# Designing a minibinder for a DUF3293 domain-containing protein

The target was a DUF3293 domain-containing protein from Catenovulum agarivorans.

Target sequence: MESLWQVYKSVYFELSQPLSAQLDFAIVTAHNPLGQICSAGQNATLDRLLQAEIVALSVPYRSLVGCDLQKSHMEKSWAVAVDKAVAIQLAKNYQQNALYWVSCDQLYLVPAMIGDGYRQELVGRFSDRVVSNYDFEQLAAI

Starting binder sequence: SQLERLLAKLNPELVEFMRRRLREEGFTEDEVELLILEAFFFYPVRSEDDAERIVQEFVAEARARR

This is the structural model for those sequences.
Amino acid sequence: MESLWQVYKSVYFELSQPLSAQLDFAIVTAHNPLGQICSAGQNATLDRLLQAEIVALSVPYRSLVGCDLQKSHMEKSWAVAVDKAVAIQLAKNYQQNALYWVSCDQLYLVPAMIGDGYRQELVGRFSDRVVSNYDFEQLAAI
Amino acid sequence: SQLERLLAKLNPELVEFMRRRLREEGFTEDEVELLILEAFFFYPVRSEDDAERIVQEFVAEARARR
């Protein structure tokens, strides 16, 4: 019975490489426009288009997976260091109900297509929502 | 000027340190701004020592691509 907004507030992010969150960034997916479940092939096509658009922006980006804590629902997503207005338009171009914004480790849920009844909401700290998804020894020393 | 707006939000002393070091290593001006932003996106950059380690990582990556 939860609204989509309430579901989005419970997000976790699966990362294979660190993000320091010293730079403001958005997290955007192309999966499942308007919250409608699409096939793996449809979502892969949308993801490829989104990726190409992000690459063309010439800003820092990294893929990650947006998920619930149990990982029963997983959506490939992109952390992208762009202006918030650019990120909102990017989400709307892929008919996403909402996107995430991270600033100073604060995680915000930001409305895009979900409708006028919603306003940006602080939903937690980004660092608290990161889950390690691998036992990899990614031993790239700085 | 999106890169400039993003850079303006960072510690200016660390940004200028990284700009100088990356230029010294032969990166182009277009590469320099993006690399600085990548440093702050991926790693905690709190000091010149942090910044220098990351510059060396970028240098190593660039050499490996040749």

All structures and binding effects described here were computed, and none has been tested by experiment.

## Leu10 to Met and Tyr43 to Trp

The first variant replaced two binder loop residues: Leu10, which lay against target Leu23, with Met, and Tyr43, whose backbone hydrogen-bonded to target Ser20, with Trp. Predicted affinity fell sharply, and no reliable bound arrangement emerged. Both replacements preserved the general chemistry, so shape may have been the difficulty, though either could have been responsible.

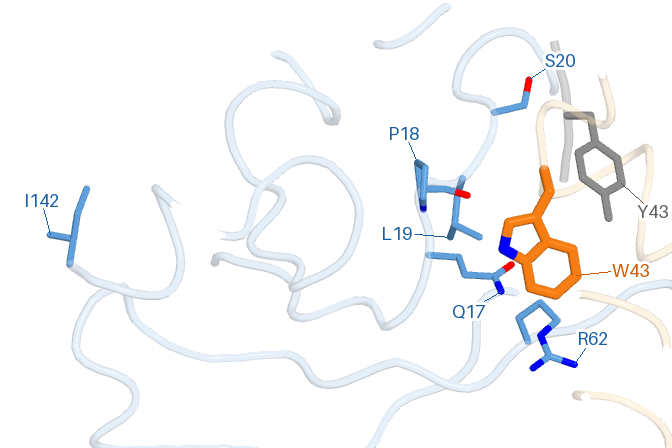
Tyr43 to Trp near target Pro18, Leu19 and Ser20, with the old side chain gray, the new one orange and target residues blue. Only one of the repeated predictions is pictured each time, with dashes for its possible hydrogen bonds; the description keeps to bonds found in a majority of the models.

## Phe41 to Ile and Tyr43 to Val

Ile replaced binder Phe41, and Val replaced Tyr43. From helix 3, Phe41 had reached into a largely hydrophobic pocket formed by target Leu19, Leu23, Phe25, Pro60, Tyr61, Ala79 and Ala81, while its backbone bonded to that of Ser20. Predicted affinity was far lower, with the binder's placement uncertain. Short, branched side chains probably could not fill the space left by the rings.

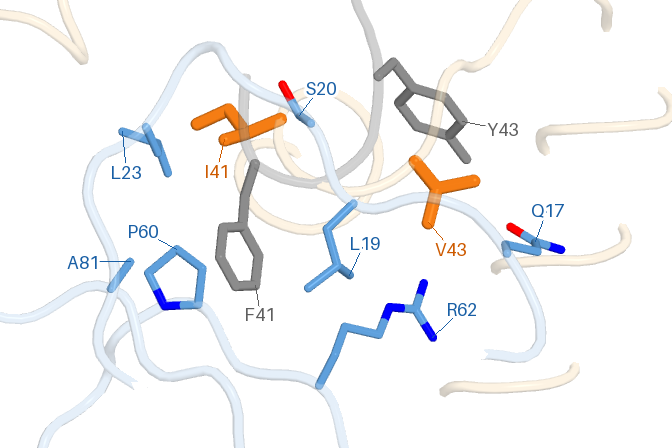
Phe41 to Ile and Tyr43 to Val, with target Leu19, Ser20, Leu23 and Pro60.

## Leu34 to Glu and Ile54 to Leu

Binder Leu34, in helix 3, covered target Val59 and Pro60 and was changed to Glu; Ile54, in helix 4 with no persistent target contact, became Leu. Predicted affinity decreased steeply. Neither new residue engaged the target, and binder Glu38 lost touch with Pro60, although binder Leu6 and Phe40 picked up contacts. A carboxylate is a poor partner for valine and proline, making Glu34 the likelier cause.

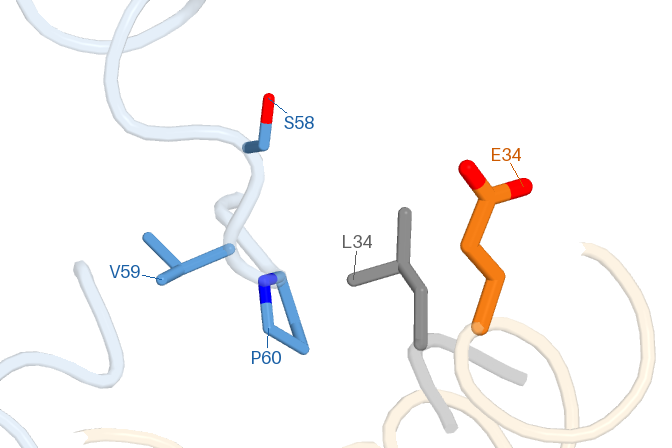
Leu34 to Glu beside target Ser58, Val59 and Pro60.

## Phe40 to Met, Phe41 to Ser and Pro44 to His

In the binder, Met replaced Phe40, which rested on target Gln22 and made a backbone hydrogen bond to Ser20. Ser replaced Phe41 in the pocket, and His replaced Pro44, a loop residue that only grazed Ser20 and Gln22. This variant had much lower predicted affinity and no well-defined binding mode. A small, polar serine would leave the pocket mostly empty, which might alone explain the loss.

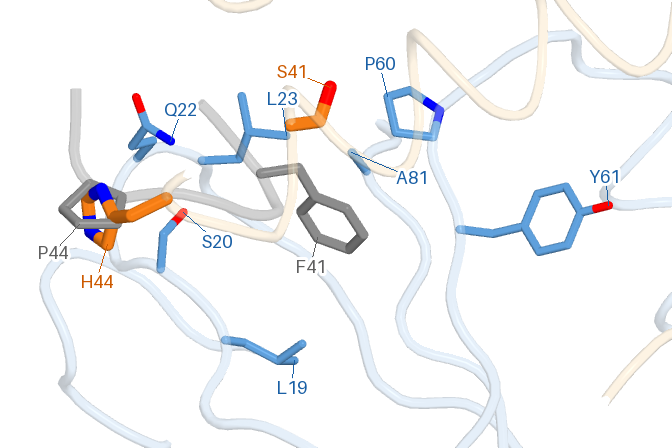
Phe41 to Ser and Pro44 to His, with target Leu19, Ser20, Gln22 and Leu23.

## Glu38 to Pro, Phe41 to Glu and Tyr43 to Leu

Binder Glu38, lying against target Pro60, became Pro, while the pocket residue Phe41 became Glu and Tyr43, beside target Ser20, became Leu. Predicted affinity dropped heavily, and the complex could not be modeled with confidence. Burying a charge among hydrophobic residues is costly, and proline could also have disrupted helix 3.

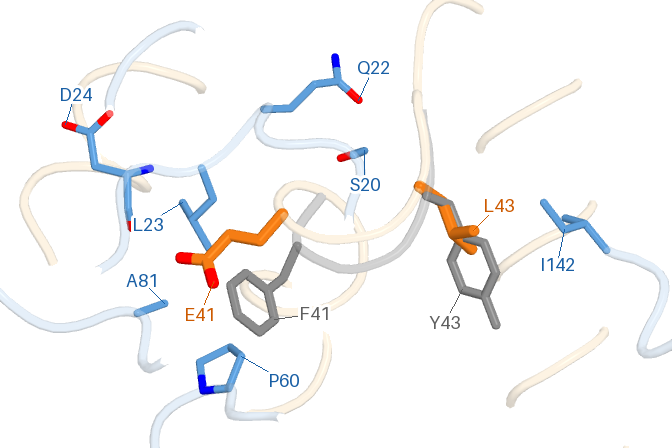
Phe41 to Glu and Tyr43 to Leu, superimposed on the earlier design's pose, near target Ser20, Leu23 and Pro60.

## Leu6 to Gln and Glu38 to Lys

Gln replaced binder Leu6, a helix 1 residue that only brushed target Leu23, Ala81, Val82 and Asp83, and Lys replaced Glu38 over target Pro60. Predicted affinity increased, and this became the best design so far.

Gln6 hydrogen-bonded to the backbone of target Asp24, and Lys38 kept the Pro60 contact. Binder Leu3 also met target Val59, and binder Phe42 gained a backbone bond with Ser20. An amide that could reach the target's main chain plausibly offered more than a loosely packed leucine, though the charge reversal at 38 may have contributed.

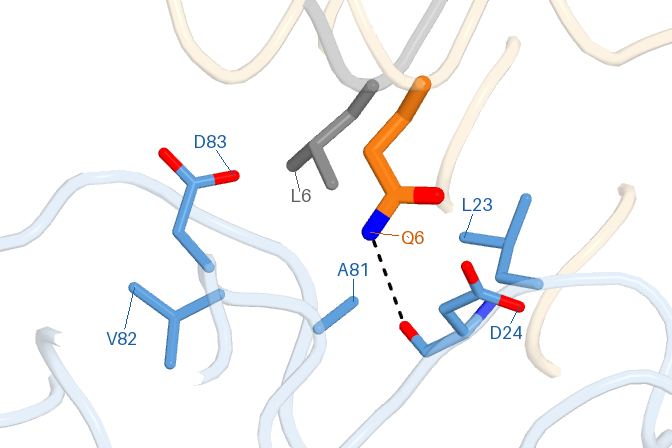
Leu6 to Gln among target Leu23, Asp24, Ala81 and Asp83.

## Arg5 to Asn and Phe41 to Leu

With Gln6 and Lys38 carried forward, binder Arg5, which formed a salt bridge with target Asp83, was changed to Asn, and Phe41 in the pocket to Leu. Predicted affinity was far below that of the best design so far. Asn5 still hydrogen-bonded to Asp83. Leu41 retained most of the pocket but missed Ala79, and binder Phe42 lost its bond to Ser20. Hydrophobicity alone may not have sufficed at 41, although the lost salt bridge confounded the comparison.

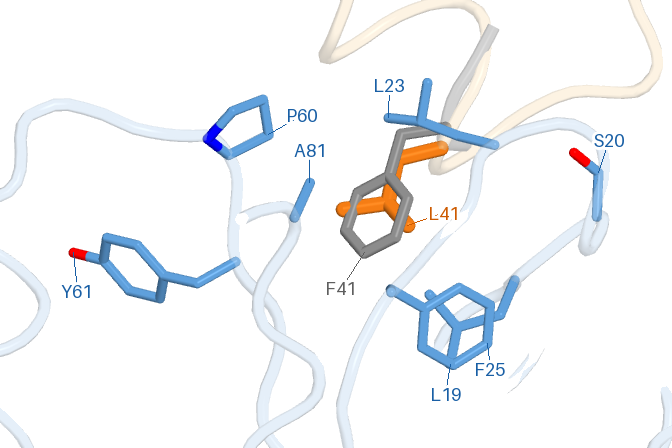
Phe41 to Leu, surrounded by target Leu19, Leu23, Phe25, Pro60 and Tyr61.

## Gln2 to Asn, Pro44 to Leu and Arg53 to Phe

Binder Gln2, which touched target Asp83 and hydrogen-bonded to its backbone, was shortened to Asn. Peripheral Pro44 became Leu, and Arg53, in helix 4 without a lasting contact, became Phe. The result was a decrease in predicted affinity. Asn2 bonded to the backbone of target Ala81 instead, Leu44 stayed marginal, and Phe53 reached target Ile142, while binder Leu3 left Val59. These mixed changes did not clearly explain the decline.

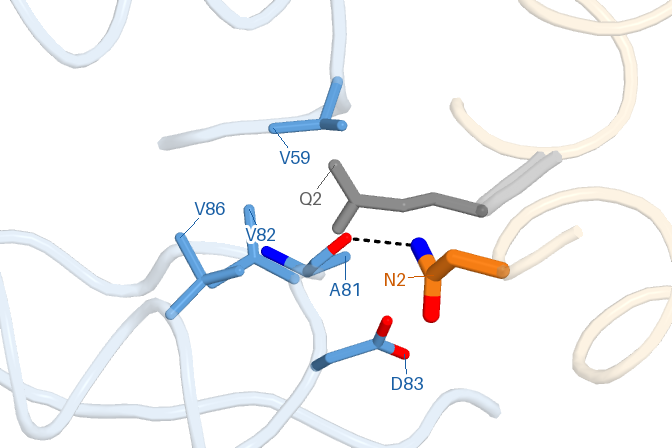
Gln2 to Asn near target Ala81, Val82 and Asp83.

## Leu10 to Ala and Tyr43 to His

This variant put Ala in place of binder Leu10, the partner of target Leu23, and His in place of Tyr43, next to target Ser20. Predicted affinity decreased greatly. His43 preserved the backbone bond to Ser20, but Ala10 scarcely reached Leu23, and binder Gln2, Leu3 and Gln6 all lost interactions. Leu10 may have held helix 1 against the target, though an effect of His43 could not be excluded.

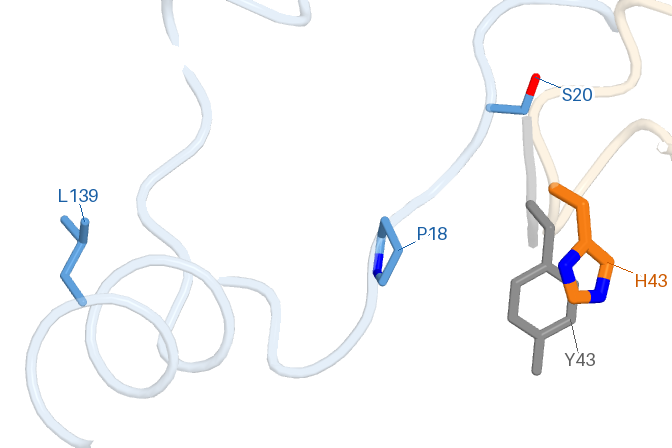
Tyr43 to His beside target Pro18, Ser20 and Leu139.

## Leu3 to Ile and Leu37 to Pro

Binder Leu3, against target Val59, became Ile, and Leu37, which spanned target Leu23 and Pro60 from helix 3, became Pro. Predicted affinity was lower. Ile3 made only glancing contacts, Pro37 touched Pro60 alone, and binder Leu34 came away from Val59 and Pro60. Proline lacks a backbone NH and probably distorted the helix, a loss that new contacts from binder Gln6 and Phe42 apparently did not offset.

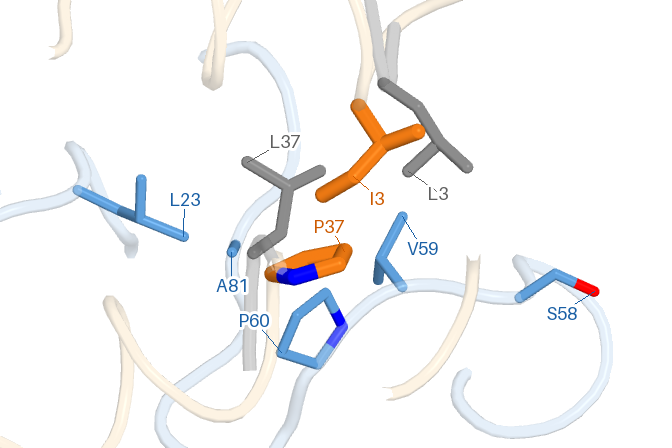
Leu37 to Pro and Leu3 to Ile, with target Leu23, Val59 and Pro60.

## Leu34 to Gln, Phe41 to Leu and Tyr43 to Glu

Gln replaced binder Leu34 over target Val59 and Pro60, Leu replaced Phe41 in the pocket, and Glu replaced Tyr43 by target Ser20. A large decrease in predicted affinity followed, with no dependable docking geometry. Each replacement removed nonpolar surface, and together they probably left too little to seat the binder.

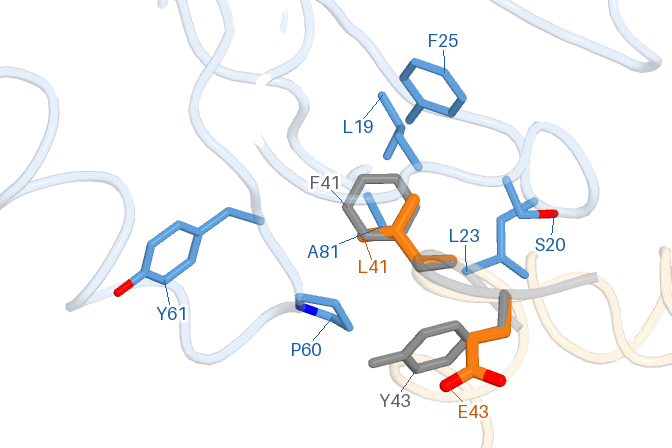
Phe41 to Leu and Tyr43 to Glu, with target Leu19, Ser20, Phe25 and Tyr61.

## Gln2 to Lys and Val45 to Glu

Binder Gln2, bonded to the backbone of target Asp83, became Lys, and Val45, a loop residue whose backbone bonded to target Gln22, became Glu. Predicted affinity went down. Lys2 touched Asp83 without forming a salt bridge, and Glu45 kept its bond and leaned on Gln22. However, binder Phe40 lost Gln22, Tyr43 lost Ser20 and Leu3 lost Val59, suggesting that the new charges unsettled neighboring contacts.

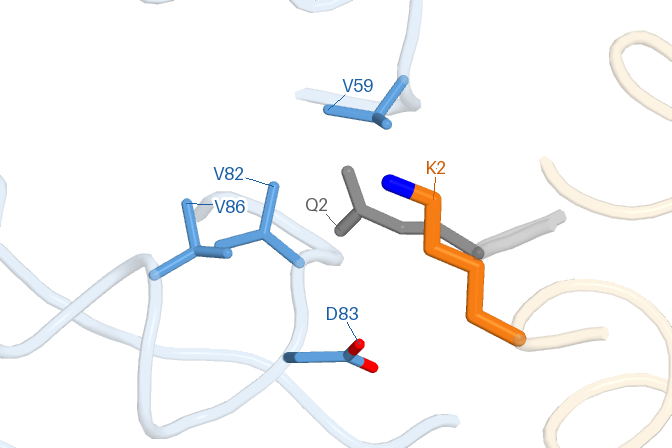
Gln2 to Lys near target Val82 and Asp83.

## Leu37 to Ile, Phe40 to Ile and Arg53 to Thr

Ile replaced both binder Leu37, which contacted target Leu23 and Pro60, and Phe40, which lay on target Gln22; Thr replaced the unengaged Arg53. Predicted affinity was much lower, and the binder found no convincing position. All the new residues branch at the beta carbon, which helices tolerate poorly, so both fold and fit may have suffered.

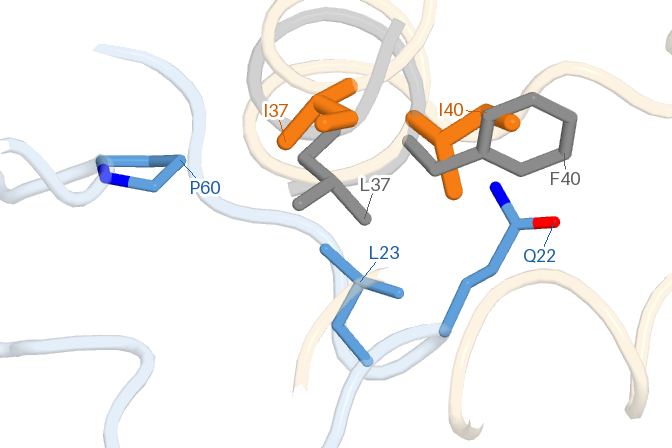
Phe40 to Ile and Leu37 to Ile, with target Gln22, Leu23 and Pro60.

## Gln2 to Met and Phe41 to Trp

Here binder Gln2, beside target Asp83, was changed to Met, and Phe41 in the pocket was enlarged to Trp. Predicted affinity decreased. Met2 lay against Val82 and Asp83 without a hydrogen bond. Trp41 kept the pocket contacts and added Val80 and Ala81, but binder Phe42 and Tyr43 lost their bonds to target Ser20. The larger ring may have fitted at the price of displacing the adjacent backbone.

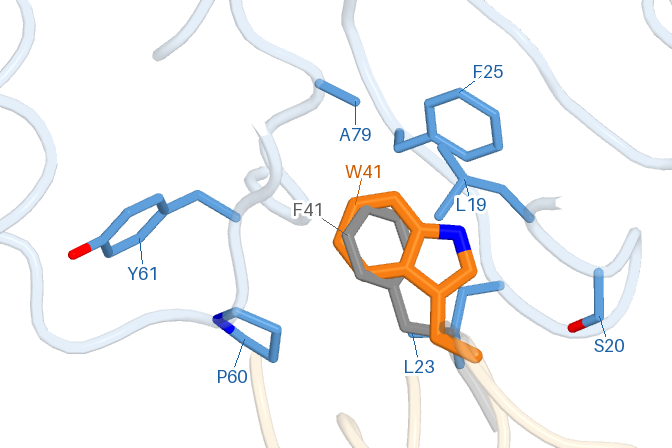
Phe41 to Trp among target Leu19, Leu23, Phe25, Tyr61 and Ala79.

## Phe40 to Tyr, Pro44 to Val and Glu57 to Arg

Tyr replaced binder Phe40 on target Gln22, Val replaced the peripheral Pro44, and Arg replaced Glu57, a helix 4 residue that skimmed target Ile142. Predicted affinity was essentially unchanged, and the variant was not kept. Tyr40 touched Gln22 and Leu23 and made a backbone bond to Ser20, Val44 remained marginal, and Arg57 settled against Ile142. Keeping a ring at 40 probably preserved the fit, while the added contacts brought no evident gain.

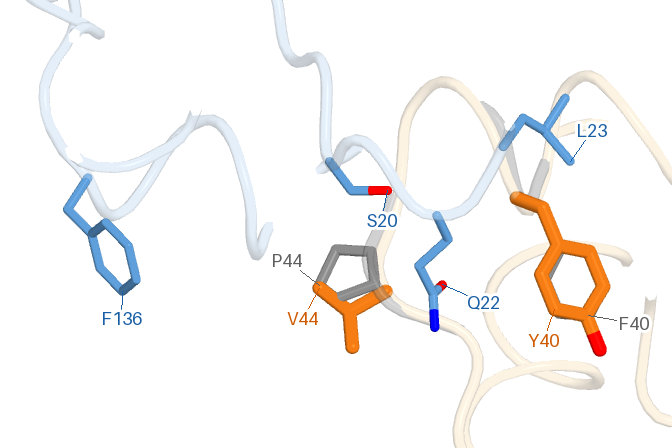
Phe40 to Tyr and Pro44 to Val, with target Ser20, Gln22 and Leu23.

## Gln2 to Asn and Leu3 to His

Asn replaced binder Gln2, the partner of target Asp83, and His replaced Leu3, which rested on target Val59. Predicted affinity was higher, making this the best design so far.

Asn2 hydrogen-bonded to the backbone of target Ala81 and Asp83 and touched Val82. His3 bonded to the backbone of target Ser58, and binder Gln6 gained contact with Leu23. Pairing with exposed main-chain groups probably helped to secure helix 1. Asn2 had also appeared in a variant with lower predicted affinity, so either His3 or the absence of Leu44 and Phe53 could have made the difference.

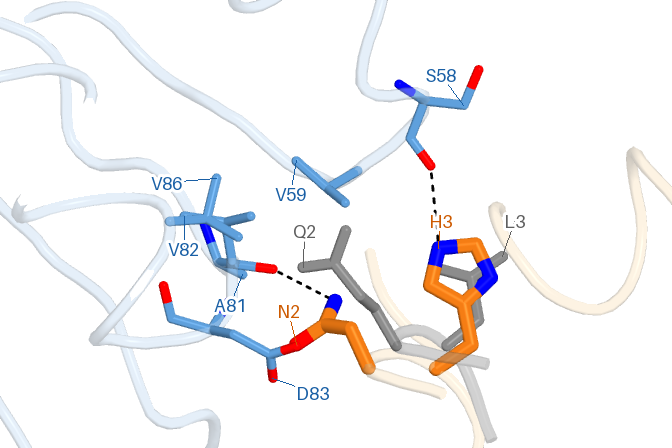
Gln2 to Asn and Leu3 to His, with target Ser58, Val59, Ala81 and Asp83.

## Asn2 to Phe, Arg5 to Tyr and Phe42 to Trp

In that updated binder, Phe replaced Asn2 beside target Val82 and Asp83, and Tyr replaced Arg5, the salt-bridge partner of Asp83. Trp replaced Phe42, which lay against target Arg62 at the end of helix 3. Predicted affinity rose, and all three replacements were carried forward.

Phe2 covered Val82 and Asp83, while Tyr5 lay against target Asp24 and hydrogen-bonded to it. Trp42 kept the Arg62 contact and the backbone bond to Ser20, adding bonds to the backbone of Leu19 and Tyr61. Binder Phe40 and Tyr43 also gained backbone bonds to target Gln22. The indole NH, which phenylalanine lacks, offered a plausible advantage, although no replacement was isolated. Neither the hydrogen bonds at position 2 nor the salt bridge at 5 appeared indispensable.

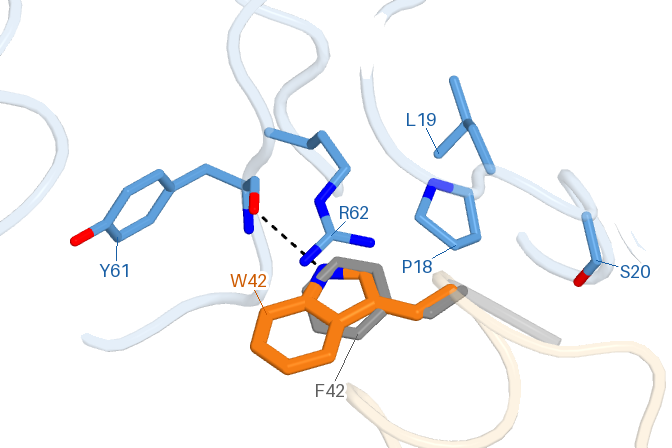
Phe42 to Trp beside target Leu19, Ser20, Tyr61 and Arg62.

## His3 to Gln, Lys38 to Arg and Ile54 to Met

Binder His3, by now only lightly touching target Ser58 and Val59, became Gln. Lys38 over target Pro60 became Arg, and Ile54, without a stable target contact, became Met. Predicted affinity stayed about the same, so the best design so far was retained. Gln3 remained marginal, Arg38 still lay on Pro60, and Met54 stayed unengaged, as might be expected of conservative replacements.

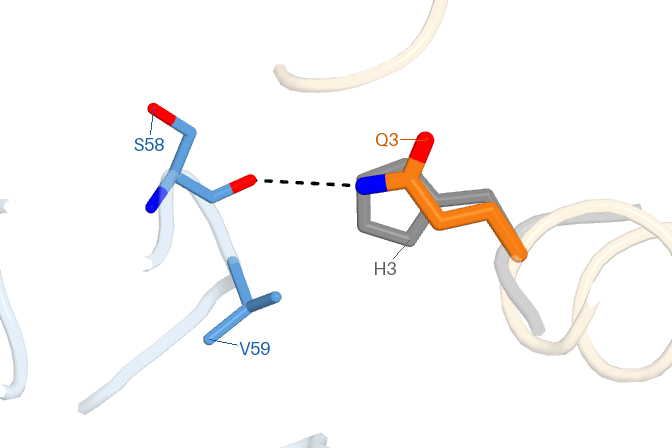
His3 to Gln near target Ser58 and Val59.

## The final design and what the target favors

The best design overall carried Phe2, His3, Tyr5, Gln6, Lys38 and Trp42. Its interface was modeled with confidence, and its predicted affinity was far higher than at the start.

Final binder sequence: SFHEYQLAKLNPELVEFMRRRLREEGFTEDEVELLILKAFFWYPVRSEDDAERIVQEFVAEARARR

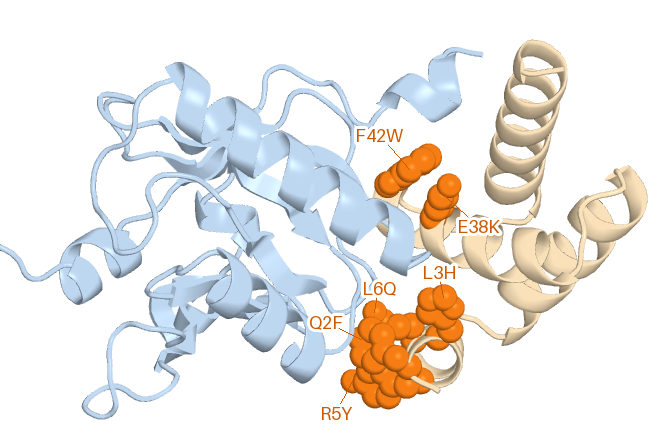
The final complex, with the target pale blue, the binder pale orange and side chains that differ from the start as orange spheres.

The predictions favored Phe at binder position 41, filling the pocket lined by target Leu19, Leu23, Phe25, Pro60, Tyr61, Ala79 and Ala81. Every variant with a smaller, polar or larger residue there had lower predicted affinity, though each carried other replacements. Around it, they favored aromatic residues: Phe or Tyr at 40, Trp at 42 and Tyr at 43, with this stretch of binder backbone hydrogen-bonded to the target loop from Leu19 to Gln22. Leucines at binder 10, 34 and 37 suited the nonpolar surface of target Leu23, Val59 and Pro60.

On binder helix 1, the preferred combination placed Phe2 over target Val82 and Asp83, with Tyr5, Gln6 and Lys9 engaging Asp24 through hydrogen bonds and a salt bridge. Binder position 3 accepted His or Gln, and 38 accepted Lys or Arg. The predictions argued against proline or added beta-branched residues in helix 3, charges at 34 or 41, and replacements that loosened the backbone bonds to target Ser20, and they showed no benefit from reaching toward target Ile142.